# Exploring a minibinder interface on thioredoxin

The target, a thioredoxin from an Armatimonadota bacterium: MAVPKNPQSRVTAVKNISSSAKSVKKTKPAAQAKLPKLVDLGAEKCMPCKMMVPVLEELRKEYKGKLEVVFIDVWKDRDAGEKYKIRAIPTQIFYDKNGKELARHEGYIPKEDIIKIFKEKGVEL

The starting design, an 89-residue helical minibinder: GEEEVIRYIRSGEFRRIAREFLRQFGFVSEEDVSEFVEFLIEQVRRGNLTGRELREFIRAAFRAAENKEFRERFRSLRDLLRMFRRVFR

A model of the two together, with the target as the first chain:
């Protein structure tokens, strides 16, 4: 259905790339190891979002040091919906260790399906 | 209101829905169905579940149950309800 059309919205301010380089030398390179990341965008009063809570808790416990798990409340972070371009909550966005988006899922998703998606996209947890 | 939601959860219509859901896990006894029904009534009475939230929960629960590995994770209704209780906290 050709309902939401917006494919050309990135043109504004896209040229405003600023870089900052004032970082400490390489004193702790190992502490900055990159991990694949799961971002769950949701809200406190959304029932399927509530069902994600134990899923995220289990992932954090079971994959500590192997997967970064982030929850964003889209009503407390009011720019998040637009920033991540989501259209429904909950939405899960899957990233590899380099920050590349691998996949998205809308709605409740059990832990086992999350692990399967990472594996199918070449990310071993 | 609360009484109307509880009346629906106790209805034969809802009991058929509950039985269908639990059958996916192999929880086929009528005792299991009754225990699930009473669990949901308890959540309504505690203020943890409105009528709209019940519909959303059932939809999400059926969707979760489509996953075979999810279904096999719970060896008993008690284990499944323990997980759901964490949702309603």
């Amino acid at each position: 259905m050709a309902v939401p059309k917006n494919p050309q919205s990135r043109v504004t301010a896209v040229k405003n790339i600023s870089s900052s380089a004032k970082s400490v030398k390489k004193t702790k390179p190992a502490a900055q190891a990159k991990l694949p990341k799961l971002v769950d965008l949701g809200a406190e009063k959304c029932m399927p979002c509530k069902m994600m809570v134990p899923v995220l808790e289990e992932l954090r416990k079971e994959y500590k040091g192997k997967l970064e798990v982030v929850f964003i409340d889209v009503w407390k972070d009011r720019d998040a919906g637009e920033k991540y371009k989501i259209r429904a909550i909950p939405t899960q966005i899957f990233y590899d260790k380099n920050g590349k988006e691998l996949a998205r899922h809308e709605g409740y998703i059990p832990k086992e399906d999350i692990i399967k998606i990472f594996k199918e996209k070449g990310v071993e947890l | 209101g609360e009484e109307e939601v509880i009346r629906y959860i106790r209805s034969g219509e809802f009991r058929r829905i509950a039985r269908e859901f639990l059958r996916q896990f192999g929880f086929v006894s009528e005792e299991d169905v009754s225990e699930f029904v009473e669990f949901l009534i308890e959540q309504v009475r505690r203020g943890n579940l409105t009528g709209r939230e019940l519909r959303e929960f059932i939809r999400a629960a059926f969707r979760a149950a489509e996953n075979k590995e999810f279904r096999e994770r719970f060896r008993s209704l008690r284990d499944l309800l323990r997980m759901f209780r964490r949702v309603f906290r």

The target site includes a helical stretch with nonpolar Met47, Pro48, Met51 and Pro54, followed by acidic Glu57 and Glu58. Nearby, loop residues Tyr108 and Pro110 lead into charged Lys111, Glu112 and Asp113.

None of these binders has been made or tested; all structures and binding effects are computed. Each variant is compared with the baseline, the best design so far.

## F57M

Binder Phe57, in helix 4, rests against target Met47 and Met51. Does F57M gain or lose affinity?

Result: It is predicted to lose affinity.

No reliable binding pose emerges. A flexible methionine probably supports the target's methionines less well than a broad, rigid ring.

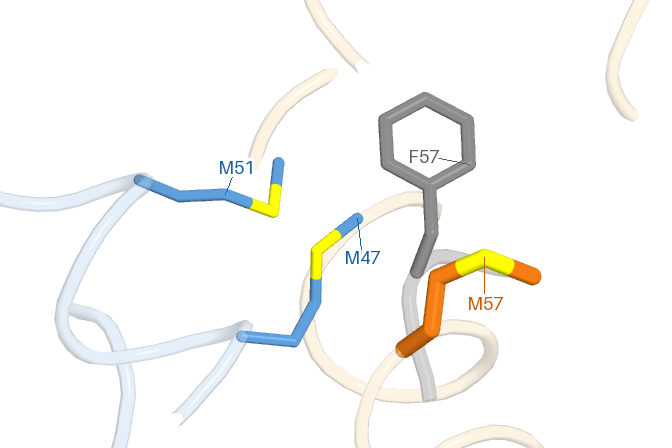
F57M beside target Met47 and Met51, with the old side chain gray, the new one orange and target residues blue. Only one of the repeated predictions is pictured each time, with dashes for its possible hydrogen bonds; the discussion ignores those that don't recur across predictions.

## V33I

Binder Val33, in helix 3, makes no consistent target contact. Would V33I bind less well than the baseline?

Result: No, it is predicted to bind better, and joins the baseline.

Ile33 also stays off the target, while binder Asn67 loses its packing against target Pro110. These contacts don't explain the gain.

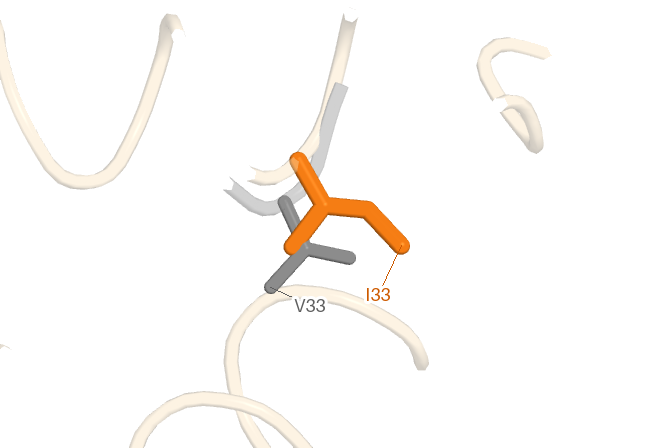
V33I, with no target residue near enough to draw.

## R63I

Binder Arg63, in helix 4, forms a salt bridge with target Asp113. Does R63I damage binding?

Result: It does; predicted binding suffers.

Ile63 only grazes target Tyr108. Binder Asn67 regains target Pro110, but binder Arg86 loses its bridge to target Glu58. Giving up arginine's charge and reach is the likely cost.

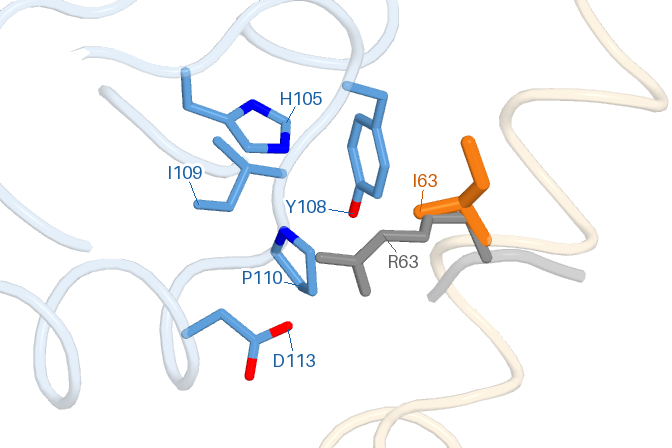
R63I near target Tyr108, Pro110 and Asp113.

## R86H

Binder Arg86, in helix 6, lies against target Pro54 and pairs with Glu57 and Glu58. Is R86H deleterious?

Result: Yes, the prediction is strongly deleterious.

The variant cannot be placed with confidence. Shorter and mostly uncharged, histidine is probably unable to maintain the salt bridges.

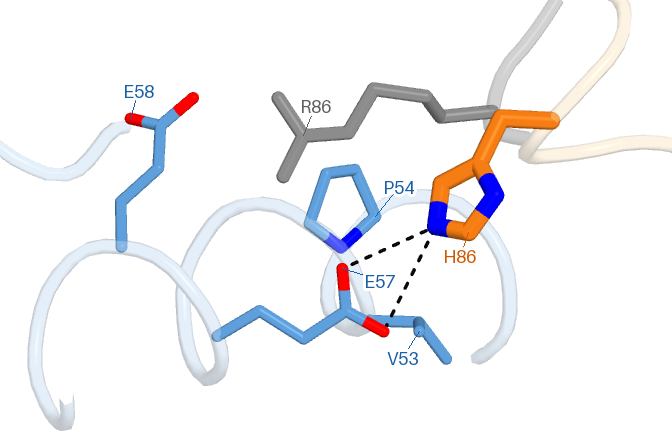
R86H near target Pro54, Glu57 and Glu58.

## E69R

Binder Glu69, in helix 5, packs against target Glu112. If we make E69R, do we lose affinity?

Result: Yes, predicted affinity falls.

Arg69 keeps that packing and hydrogen-bonds to the backbone of target Glu112, but forms no salt bridge. Elsewhere contacts shuffle: binder Ala60, for example, trades target Met51 and Tyr108 for Pro48. That shift may outweigh the new bond.

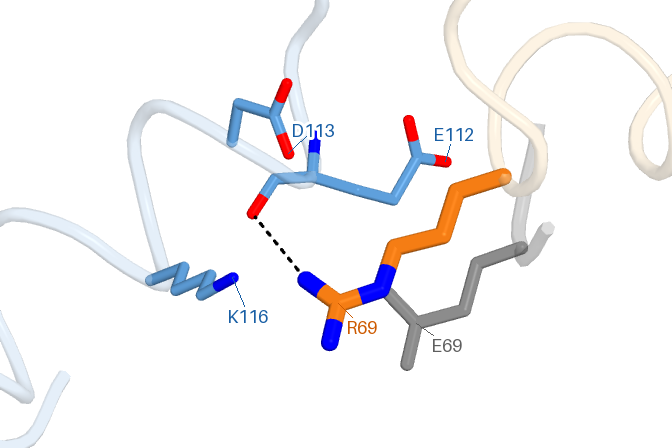
E69R near target Glu112, Asp113 and Lys116.

## A60R

Binder Ala60, in helix 4, nestles against target Met51 and Tyr108. Does A60R raise or lower affinity?

Result: Predicted affinity drops sharply.

The modelled pose becomes uncertain. This nonpolar spot probably has no room for a long, charged side chain.

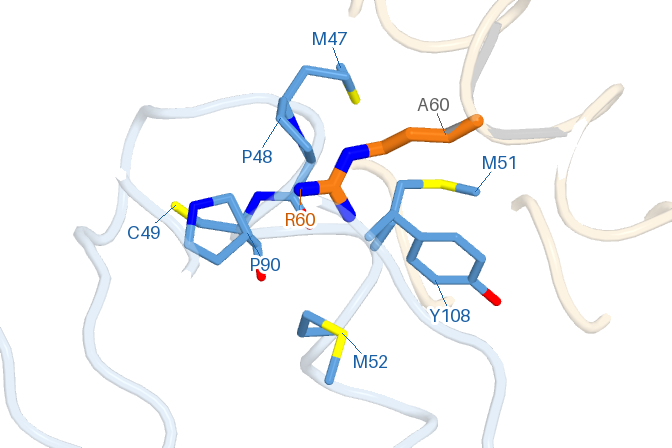
A60R laid onto the baseline pose, near target Met47, Met51 and Tyr108.

## R63H

Binder Arg63 still bridges to target Asp113. Would R63H bind less well?

Result: Yes, much less well in the prediction.

No dependable pose is found. Like isoleucine, histidine lacks arginine's length and reliable positive charge, which may be what this position needs.

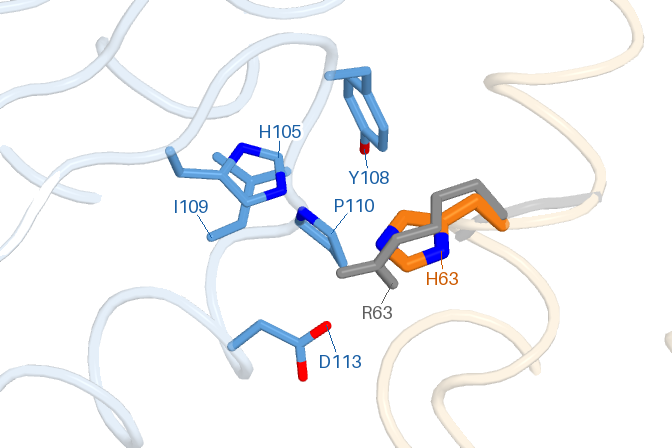
R63H near target Tyr108, Pro110 and Asp113.

## V87S

Binder Val87, in helix 6, touches target Lys50, Met51 and Pro54. Does V87S harm binding?

Result: It does; computed binding suffers badly.

The complex has no convincing arrangement. Serine likely removes useful nonpolar bulk and puts a hydroxyl against a largely greasy surface.

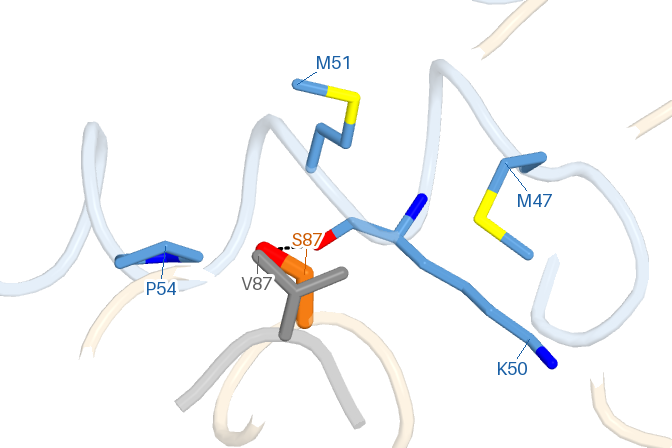
V87S near target Lys50, Met51 and Pro54.

## N67S

Binder Asn67, in the loop after helix 4, touches and hydrogen-bonds to target Asp113. Is N67S deleterious?

Result: No, it is predicted to be highly advantageous, and is carried forward.

Ser67 sits against target Pro110 and hydrogen-bonds to Glu112, while binder Arg63 gains packing on target Tyr108 and Pro110. Some contacts disappear, including binder Arg73's bridge to target Glu112. A small, neutral side chain may let this region settle closer to the target loop.

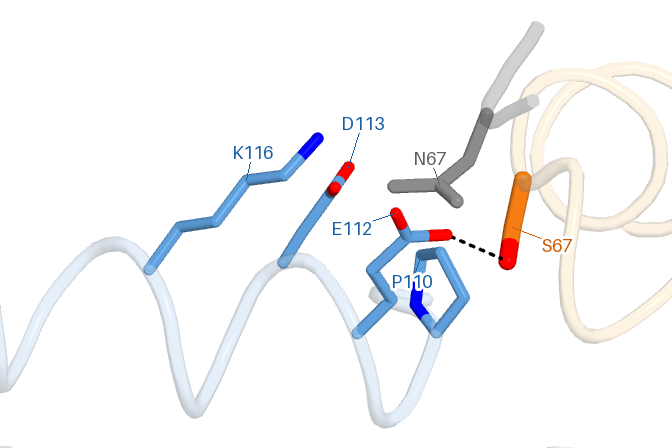
N67S near target Pro110, Glu112 and Asp113.

## R59E

Binder Arg59, in helix 4, has no stable contact with the target. Does R59E cost affinity?

Result: Yes, modelled affinity falls.

Glu59 has no stable contact either, so direct interactions offer no explanation.

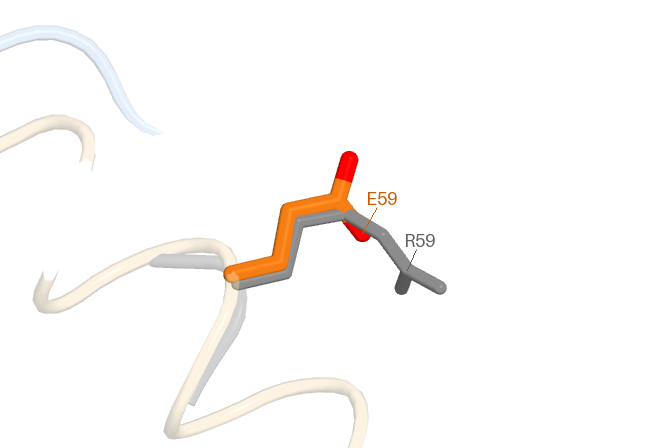
R59E, with no target residue within drawing range.

## M83Y

Binder Met83, in helix 6, makes no lasting target contact. Does M83Y gain or lose affinity?

Result: It is predicted to gain affinity, and enters the baseline.

Tyr83 reaches target Pro54, and binder Arg86 picks up contact with that proline and a bridge to target Glu58. Binder Glu69 moves away from both target Glu58 and Lys111. Aromatic rings stack well on proline, so the wider nonpolar contact plausibly drives the gain.

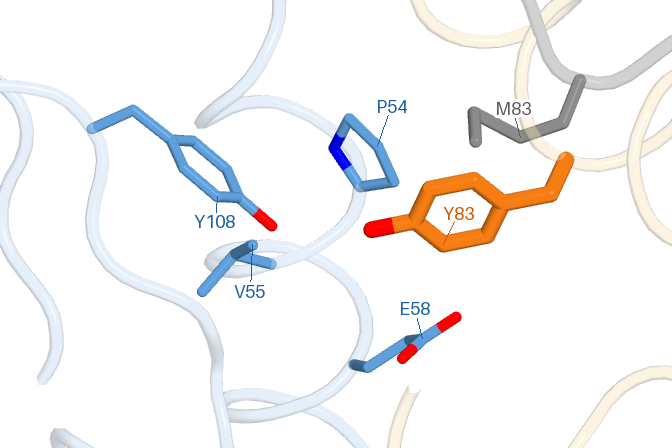
M83Y near target Pro54, Val55 and Glu58.

## S67D

In the current baseline, binder Ser67 rests on target Pro110. Would S67D bind less well?

Result: Yes, it is expected to bind far less well.

Asp67 loses the proline contact and brings a negative charge close to target Glu112. Repulsion probably adds to a size penalty already suggested by asparagine.

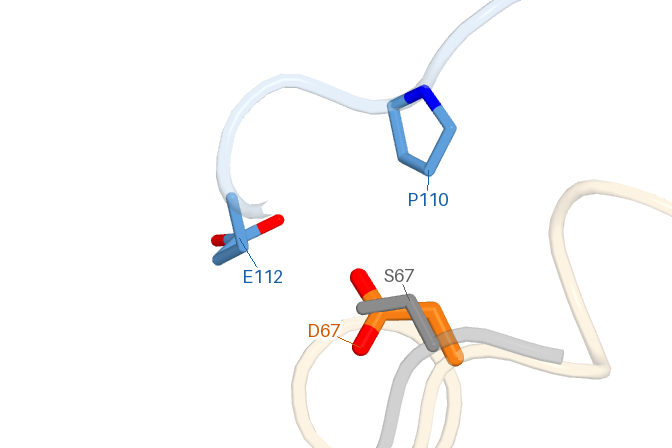
S67D beside target Pro110 and Glu112.

## R63N

Binder Arg63 now lies along target Tyr108 and Pro110 while pairing with Asp113. Does R63N damage binding?

Result: It does, severely, in the prediction.

Asn63 merely brushes target Tyr108. Together with isoleucine and histidine, this suggests that arginine's long stem and charged tip are hard to replace.

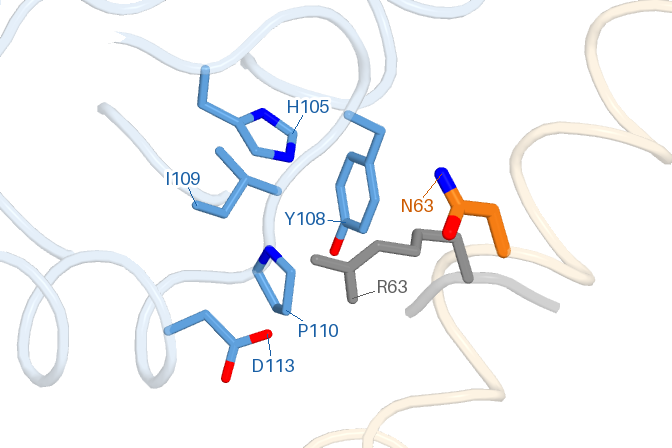
R63N near target Tyr108, Pro110 and Asp113.

## F88R

Binder Phe88, just past helix 6, contacts target Met47. Is F88R deleterious?

Result: Yes, it is predicted to be very deleterious.

No trustworthy pose remains. Arginine is probably a poor substitute for an aromatic ring covering the target's methionine.

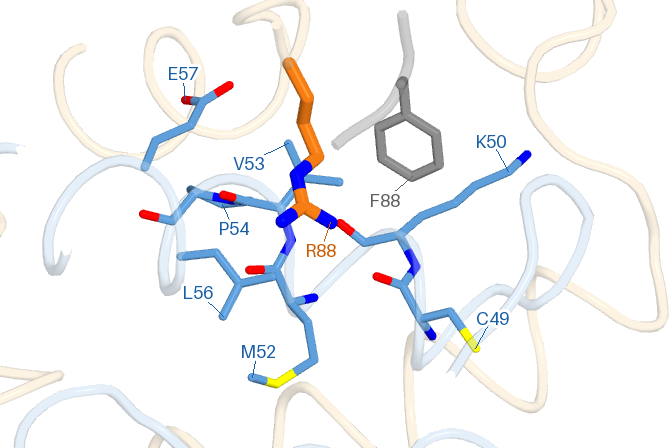
F88R laid onto the baseline pose, near target Lys50, Pro54 and Glu57.

## R86L

Binder Arg86 packs against target Pro54 and Glu58, and bridges to Glu57 and Glu58. If we make R86L, do we lose affinity?

Result: Yes, computed affinity falls.

Leu86 keeps the proline contact but neither salt bridge. As with histidine, the missing charge is the likely problem, though the retained packing may soften the loss.

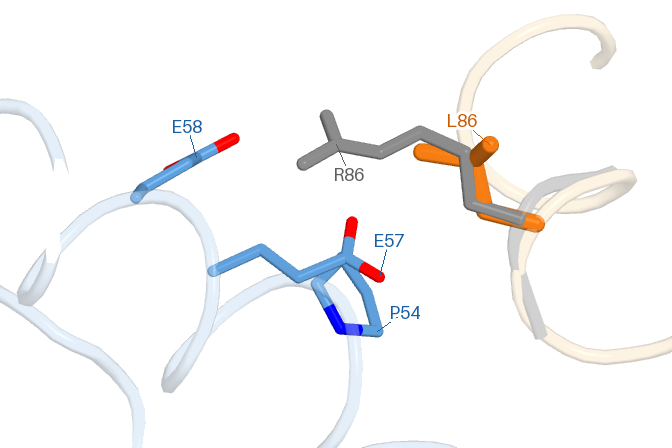
R86L near target Pro54, Glu57 and Glu58.

## F84M

Binder Phe84, in helix 6, leans on target Met51. Does F84M raise or lower affinity?

Result: It lowers predicted affinity.

Met84 no longer holds a target contact. As at binder position 57, a ring seems to fill the space better.

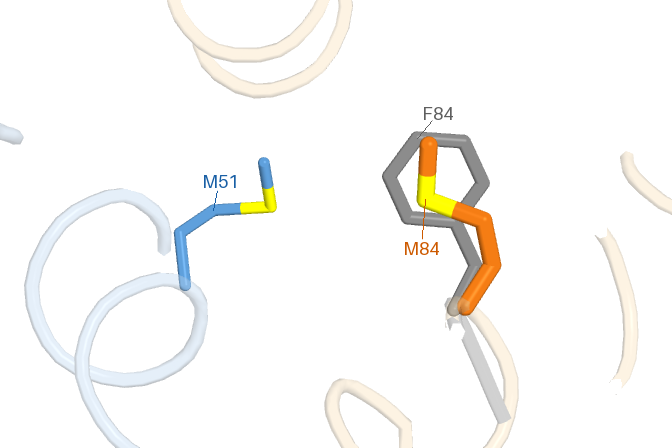
F84M beside target Met51.

## E53V

Binder Glu53, in helix 4, lies against target Met47. Would E53V bind less well?

Result: Yes, it is predicted to bind less well.

Val53 still touches that methionine, so the contacts leave the loss unexplained. Valine's lower helix propensity may contribute.

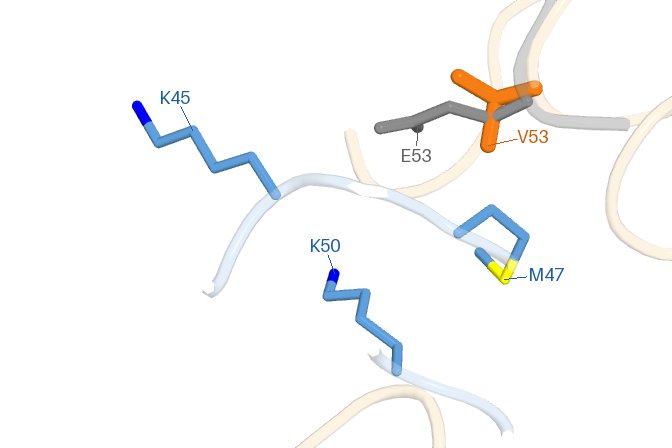
E53V near target Lys45, Met47 and Lys50.

## The final design

The best design carries V33I+N67S+M83Y. It is predicted to bind far better than the starting design, with a confidently modelled interface.

Its sequence: GEEEVIRYIRSGEFRRIAREFLRQFGFVSEEDISEFVEFLIEQVRRGNLTGRELREFIRAAFRAAESKEFRERFRSLRDLLRYFRRVFR

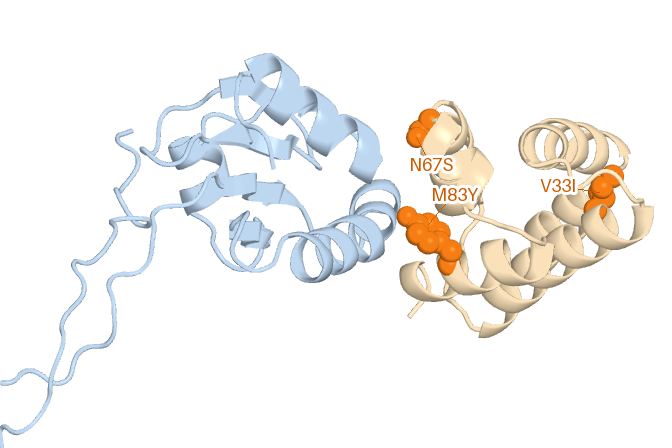
The final complex, with the target pale blue, the binder pale orange and the substituted side chains as orange spheres.

## What this target wants

The predictions favor a nonpolar center over target Met47, Met51 and Pro54. On the binder, that means aromatic rings at 57, 83, 84 and 88, a nonpolar valine at 87 and a small alanine at 60.

Around that center, they favor binder Arg63 reaching target Asp113, binder Arg86 pairing with target Glu57 and Glu58, and a small, neutral Ser67 against target Pro110. Binder Ile33, Glu53, Arg59 and Glu69 are also preferred to the alternatives tried, for less certain reasons.

The predictions argue against putting polar or charged side chains into the center, swapping its rings for methionine, replacing either of those salt-bridging arginines, or placing an acid at binder position 67 beside target Glu112.